# Reading the interface of a minibinder for an EthD family reductase

The binder covers a surface where helices, strands and a loop meet on its target, an EthD family reductase from Pseudomonadota. Valines and methionines make much of this patch nonpolar, while lysines and an arginine offer charged partners.

Target sequence: MTVSLQVIYPISEGTHFDYDYYLGTHMPLVSTHMGPHIEQTLVTRGVAGGPDTPPAYYAVATMVFADKAAMGAAMQGSGPVMKDVVNFTDVRPQVLIGDVIA

Starting binder, 77 residues: SKFLEELFEYLKAVARQAYKENPDLPVSELAEILFDIVKDLIKKNDFSREEYQAMGLTMLDAAFTVKEEHDARRAAQ

Folding the sequences together gives this model.
């Protein structure tokens, strides 16, 4: 069963998200330390939450894995990635682990 | 869980001590200190992959919480 890990960065008052660091430094770390196990990566920058509605999220990163074992191996290597989060944002990330159903 | 709550309190205590010893501690170095504790716990125990994720998020929450406390304290001086 194909599975996914989504890391979600919610917007709240007084917080920031450094997109240049995220793309230029953080995502290369993801590629280095988790990339061998990832089938696909899709990162979305928040633009809107609907008509006249600001986005609720700075970004959502989706990583797709062939199975739970591949995701588990990526998680075991994700330490350098997790500790780097403080370098681009002060939001607490939220996580969704899912099955890819479509 | 009670384990993650206890871990959170412990990591906050470590972070507070780190700032006491170095009031100018960069947040990246704080994250390194807290992550080393989490990595050691992972080596000593049979945690599930979901538990690894929760521990990483707990580490980040502790780091942000104590950094916010520290910055607020310094701004009030």
């Amino acid at each position: 069963m194909t599975v996914s890990l989504q890391v979600i960065y919610p917007i709240s008052e007084g917080t920031h998200f450094d997109y240049d660091y995220y793309l230029g430094t953080h995502m290369p770390l993801v590629s280095t330390h988790m990339g061998p196990h990832i089938e696909q990566t899709l990162v979305t920058r928040g633009v809107a939450g609907g008509p006249d509605t600001p986005p609720a999220y700075y970004a959502v990163a989706t990583m797709v894995f062939a199975d739970k074992a591949a995701m588990g191996a990526a998680m075991q290597g994700s330490g350098p990635v997790m500790k780097d989060v403080v370098n681009f944002t002060d939001v607490r990330p939220q996580v969704l682990i899912g099955d890819v159903i479509a | 869980s009670k384990f993650l709550e206890e871990l959170f309190e412990y990591l906050k205590a470590v972070a507070r001590q780190a700032y006491k010893e170095n009031p100018d501690l960069p947040v990246s170095e704080l994250a390194e200190i807290l992550f080393d504790i989490v990595k050691d716990l992972i080596k000593k125990n049979d945690f599930s992959r979901e538990e690894y994720q929760a521990m990483g998020l707990t580490m980040l929450d502790a780091a942000f919480t104590v950094k916010e406390e520290h910055d607020a304290r310094r701004a009030a001086q």

Binder helix 2 lies against target G79, K83 and V86, and helix 3 reaches from target G72 past V95 to the loop bearing R92. All structures and binding effects here are computed rather than measured. Each mutant is compared with the parent sequence, the best design up to that point.

## V27E and L57F

Q: Can V27E with L57F be regarded as beneficial for engaging the target?

A: No, the pair is predicted to be highly detrimental. In the parent sequence, binder V27 rests on target V86, and binder L57 on target M82 and V95. The mutant cannot be placed reliably. A charge beside valine or an oversized ring could be responsible, and neither edit is kept.

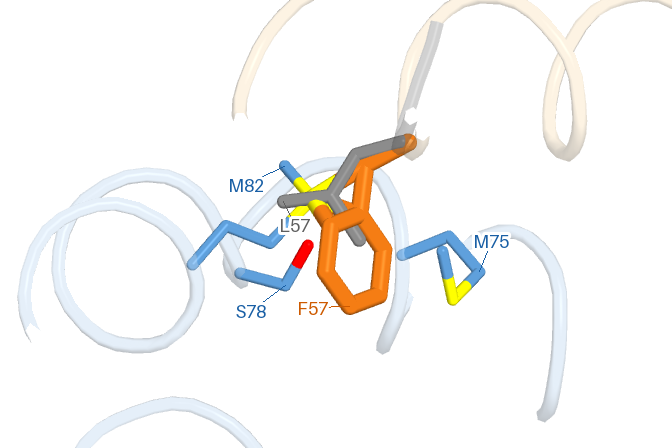
L57F near target M75, S78 and M82, with the old binder overlaid on the new pose, the old side chain gray, the new one orange and target residues blue. The close-ups each come from a single predicted structure, whose polar contacts are dashed; the text goes by what most predictions agree on, which may be fewer bonds.

## F64D

Q: In your view, is F64D a gain or a loss for binding?

A: Seemingly a large loss, as modelled, so F64 stays. This helix 3 ring lies against target V86 and the loop from T89 to R92. With aspartate, no dependable complex emerges, probably because a small charged group cannot replace that broad packing surface.

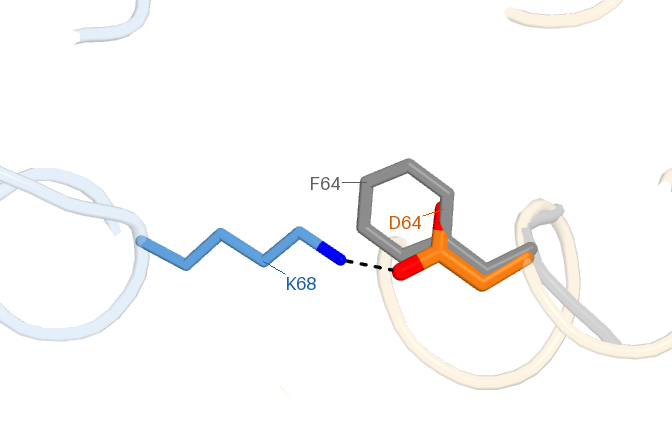
F64D near target K68, with the old binder overlaid on the new pose.

## F35D and D61S

Q: Is F35D with D61S harmful or helpful to the complex?

A: Very harmful, by prediction, and both are dropped. Binder F35 originally contacts target G79 and K83, while binder D61 forms a salt bridge with target R92. The mutant's placement is uncertain, and the cost of removing the ring cannot be separated from that of removing the charge pair.

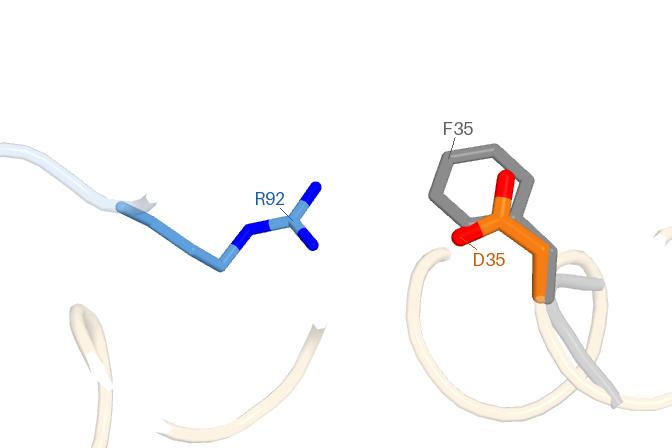
F35D near target R92, with the old binder overlaid on the new pose.

## L60R

Q: Weaker or stronger: the binder with L60R?

A: Much weaker in the prediction, so L60 stays. This helix 3 leucine nestles against target V85 and P93. Arginine yields no reliable binding arrangement, plausibly because those nonpolar side chains cannot compensate for burying a charge.

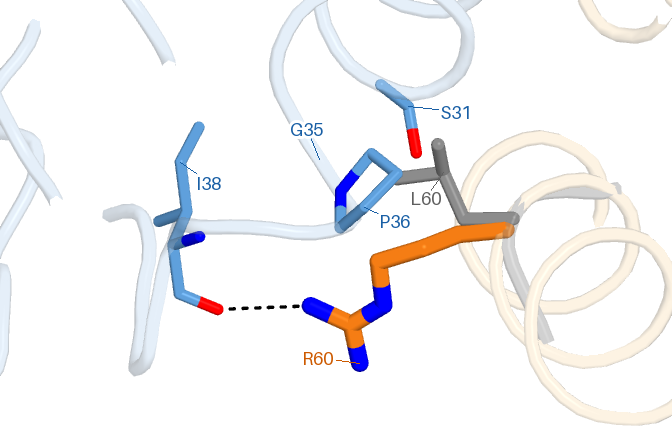
L60R near target S31, G35, P36 and I38, with the old binder overlaid on the new pose.

## A31F

Q: May I ask whether A31F is bad news for binding?

A: Yes, the prediction is very bad news, and A31 remains. This helix 2 alanine sets its methyl group against target V86. Phenylalanine leaves the binder's position unresolved, suggesting too little room for a ring.

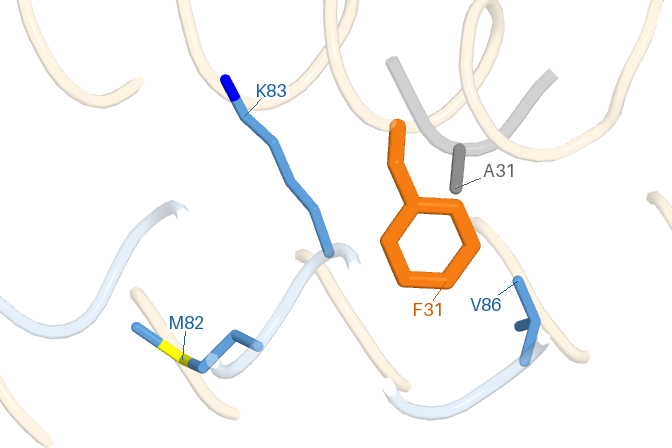
A31F near target M82, K83 and V86.

## R49P and L60G

Q: Can R49P with L60G be considered beneficial?

A: No, the computed effect is severely detrimental, and neither is retained. Binder R49 originally meets target G72, and binder L60 meets target V85 and P93. The mutant's contacts cannot be trusted. Either proline or glycine could destabilize helix 3, and glycine also removes a nonpolar side chain.

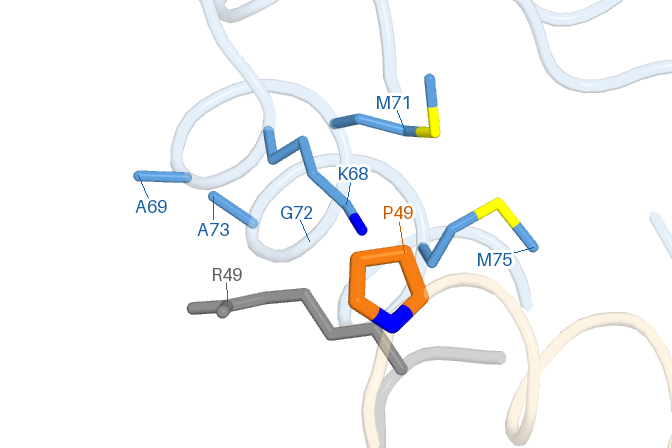
R49P near target K68, M71, G72 and M75.

## F64Y

Q: Would you call F64Y a gain or a loss?

A: Seemingly neither: a predicted wash, so F64 is kept. Tyrosine preserves the contacts with target V86, D90, V91 and R92, and hydrogen-bonds to the backbone of T89. The shared aromatic ring appears to matter more than the added hydroxyl.

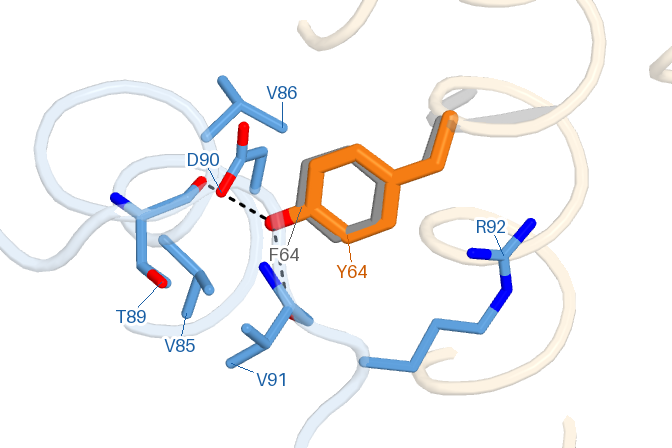
F64Y near target V86, T89, D90, V91 and R92.

## A31L

Q: Is A31L harmful or helpful to the complex?

A: Very harmful, as modelled, and it is discarded. Alanine's contact with target V86 gives way to an uncertain placement. Since both leucine and phenylalanine fare badly despite being nonpolar, size is the likely problem.

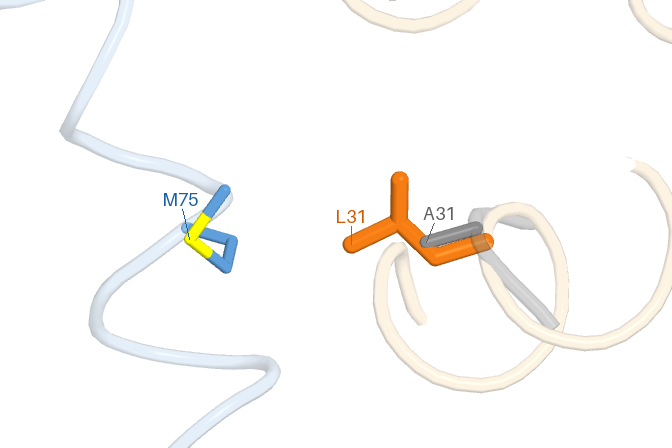
A31L near target M75, with the old binder overlaid on the new pose.

## V27A and T65W

Q: Weaker or stronger: the binder with V27A and T65W?

A: Far weaker, by prediction, so the parent sequence stands. There, binder V27 touches target V86 and binder T65 hydrogen-bonds to target R92. The mutant has no trustworthy fit. Reduced packing from alanine, or bulky tryptophan replacing a small polar partner, might explain it.

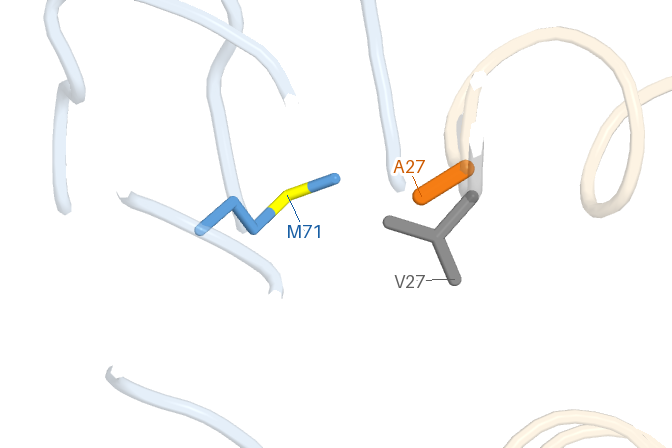
V27A near target M71, with the old binder overlaid on the new pose.

## V27W

Q: If you don't mind my asking, is V27W bad news for binding?

A: Yes, predicted binding falls sharply, and V27 stays. Valine on helix 2 fits against target V86, whereas the tryptophan mutant cannot be positioned with confidence. Its large ring system may crowd this contact.

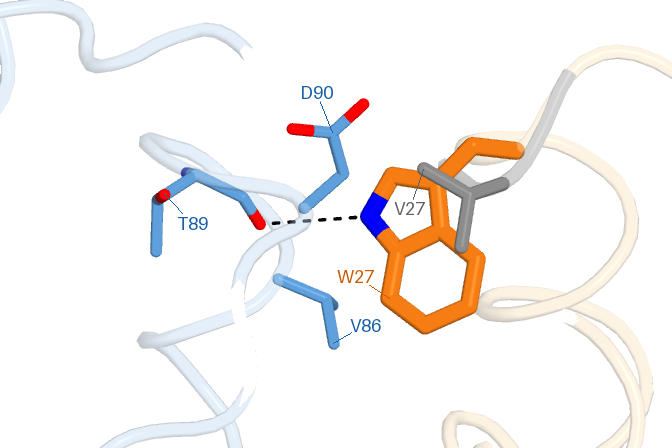
V27W near target V86, T89 and D90, with the old binder overlaid on the new pose.

## R49A

Q: Can R49A be regarded as beneficial for engaging the target?

A: Yes, it is predicted to be highly beneficial, and it enters the parent sequence. Arginine leans on target G72, while alanine only grazes G72 and M75. Binder Y52 also gains contact with target M75. A small, helix-friendly residue probably lets this part of helix 3 settle more snugly.

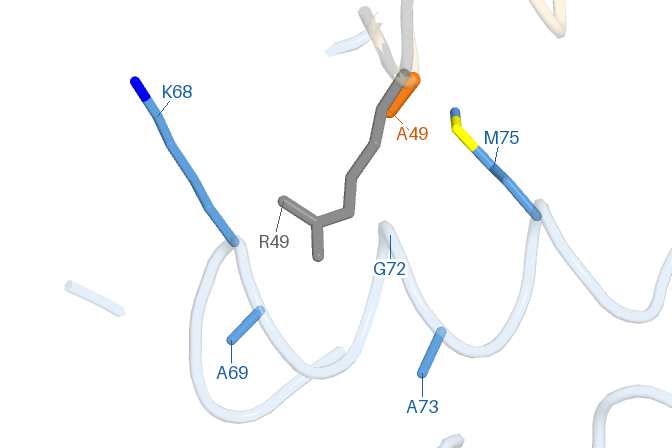
R49A near target K68, G72 and M75.

## F35N and E68R

Q: Is F35N with E68R a gain or a loss, in your view?

A: Seemingly a wash in the prediction, so the pair is not adopted. Binder N35 keeps the ring's contact with target K83 but not G79. Binder A31 gains target K83, and binder M59 gains target M82. Meanwhile, binder position 68 trades its salt bridge with target R92 for a hydrogen bond to the target's D90 backbone, and binder T65 loses its bond to R92. These gains and losses may cancel.

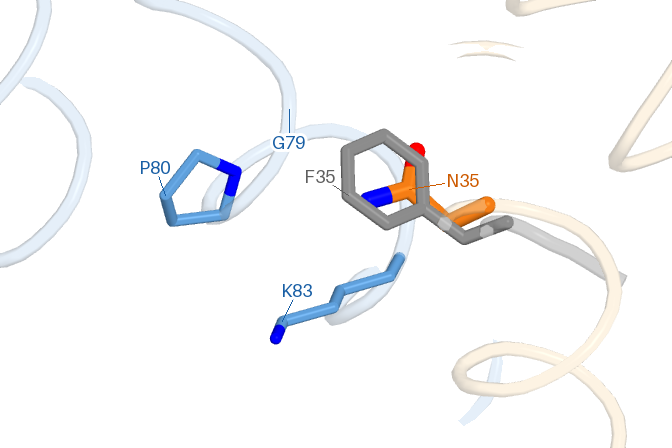
F35N near target G79, P80 and K83.

## F35N

Q: Is F35N alone harmful or helpful to the complex?

A: Helpful, as computed, and it is carried forward. Binder N35 and A31 again touch target K83, and binder M59 reaches target M82, perhaps because removing the ring lets its neighbours approach. This time the bonds to target R92 survive. The comparison implies that E68R offsets the benefit, plausibly by putting a positive charge near that arginine.

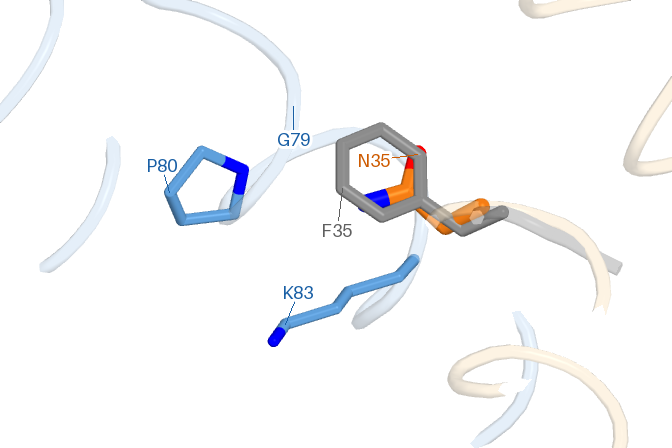
F35N beside target G79, P80 and K83.

## Q53V

Q: Weaker or stronger: the binder with Q53V?

A: Stronger, by prediction, and V53 joins the parent sequence. Glutamine at this helix 3 position contacts target M75 and V95. Valine adds target strand residues L5 and I97, and its nonpolar side chain likely suits this hydrophobic cluster better. Binder A49 also gains target M71, and binder E50 forms a salt bridge with target K68, although binder L60 loses a contact with target M82.

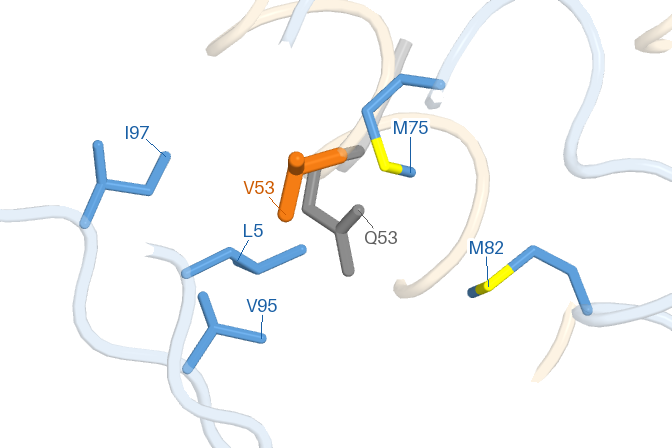
Q53V near target L5, M75, M82, V95 and I97.

## L60K

Q: May I ask whether L60K is bad news for binding?

A: Yes, a steep loss is predicted, and L60 is retained. Leucine's fit against target V85 and P93 gives way to an unresolved complex. As with arginine, a charged side chain seems poorly suited to this nonpolar spot.

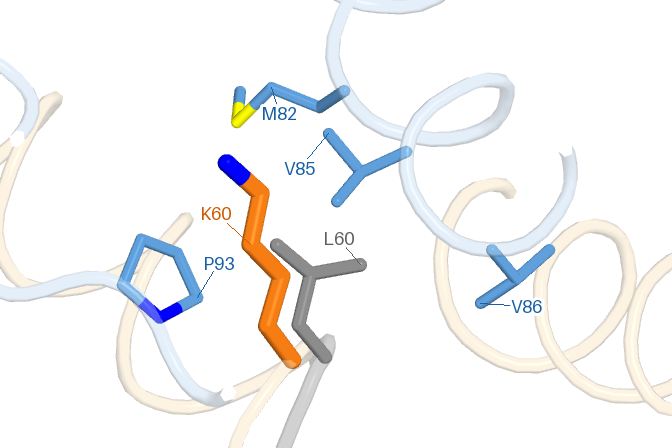
L60K near target M82, V85, V86 and P93.

## V27L and L60S

Q: Can V27L with L60S be considered beneficial?

A: No, the modelled effect is strongly detrimental, and both are dropped. Binder L27 still meets target V86, but binder S60 loses target V85 and only brushes P93. The salt bridge from binder E32 to target K83 also disappears. The contacts point toward serine as the cause, though neither edit is tested alone.

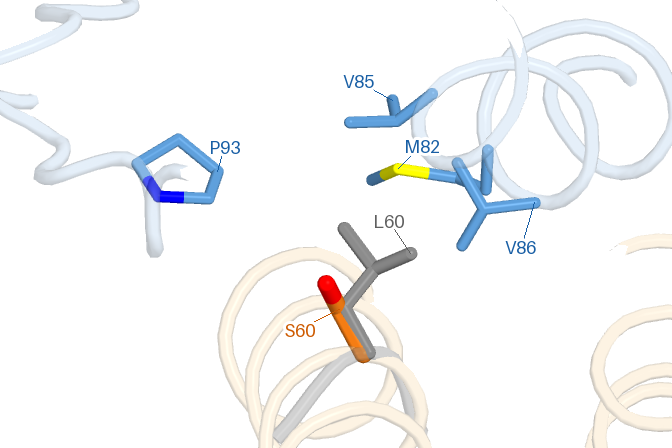
L60S near target M82, V85, V86 and P93.

## N22D

Q: Would you kindly say whether N22D is a gain or a loss?

A: Seemingly neither, since predicted binding is about the same, and N22 stays. Neither asparagine nor aspartate makes lasting contact with the target from this binder loop, which probably explains the indifference.

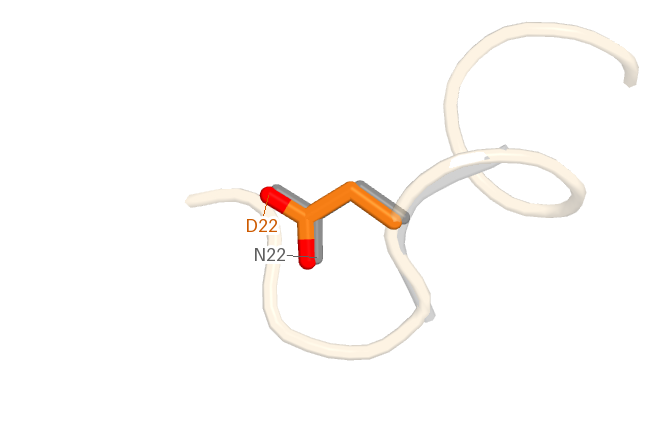
N22D, with no target residue close enough to be drawn.

## K39Q and Y52M

Q: Is K39Q with Y52M harmful or helpful to the complex?

A: Helpful in the prediction, and both are kept. On helix 2, binder K39 has no stable target partner, whereas Q39 touches target G79. Binder N35 now hydrogen-bonds to that glycine's backbone. On helix 3, binder M52 covers target G72, M75 and Q76, just as tyrosine does. The benefit could come from the contacts around G79, methionine's flexibility, or both.

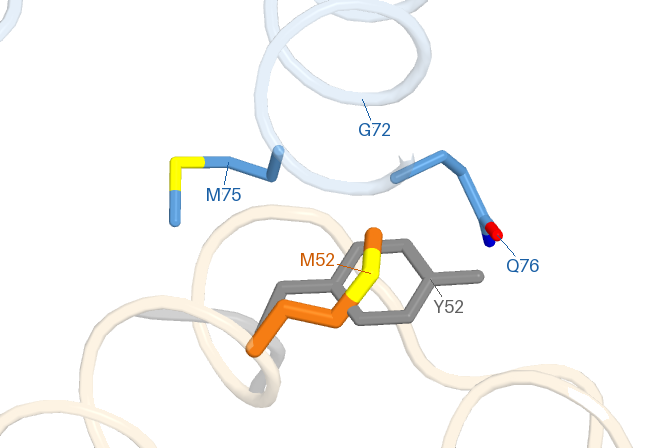
Y52M near target G72, M75 and Q76.

## V53I

Q: Weaker or stronger: the binder with V53I?

A: Neither, as computed, so V53 remains. Both side chains contact target L5, M75, V95 and I97. The cluster apparently accommodates an extra carbon without rewarding it.

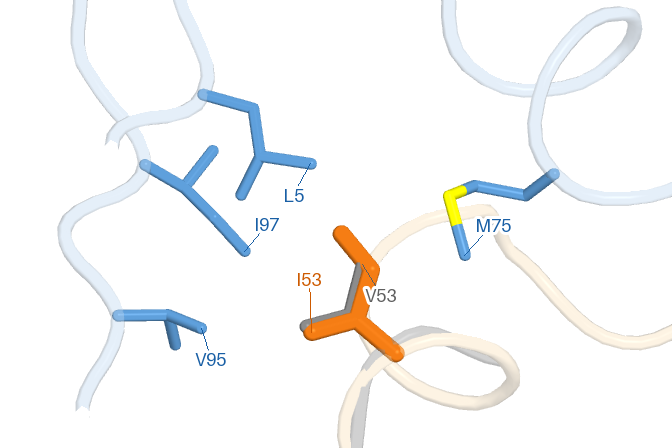
V53I near target L5, M75, V95 and I97.

## The resulting binder and what the target favors

The best design overall carries F35N, K39Q, R49A, Y52M and Q53V. Its interface is modelled with confidence, and it is predicted to bind far better than the starting binder.

Final sequence: SKFLEELFEYLKAVARQAYKENPDLPVSELAEILNDIVQDLIKKNDFSAEEMVAMGLTMLDAAFTVKEEHDARRAAQ

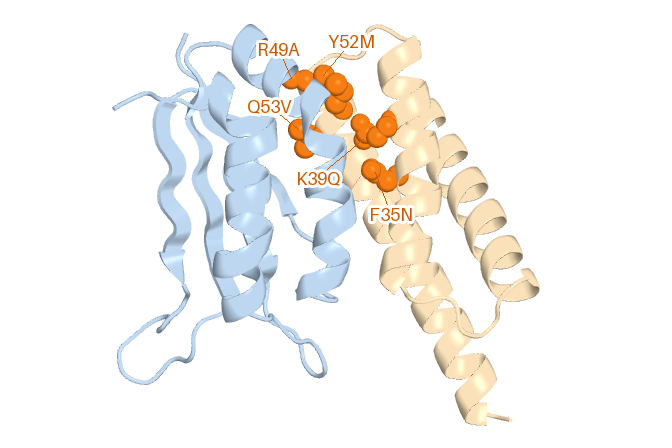
The whole final complex, with the target pale blue, the binder pale orange and side chains that differ from the start as orange spheres.

The predictions favor a nonpolar face on binder helix 3: valine or isoleucine at 53 for the target cluster around V95, leucine at 60 against target V85 and P93, and phenylalanine or tyrosine at 64 along the target loop. Alanine is preferred to arginine at binder position 49. At the polar edges, the best design keeps binder D61, T65 and E68 around target R92, and pairs binder E32 and E50 with target K83 and K68, respectively.

On helix 2, the predictions favor compact V27 and A31 against target V86, and asparagine over phenylalanine at 35. Binder Q39 and M52 are supported only as a pair. They argue against bulk at binder position 31, tryptophan at 27, a positive charge at 60, aspartate at 64, and probably very small residues at 60 or charge reversal at 68.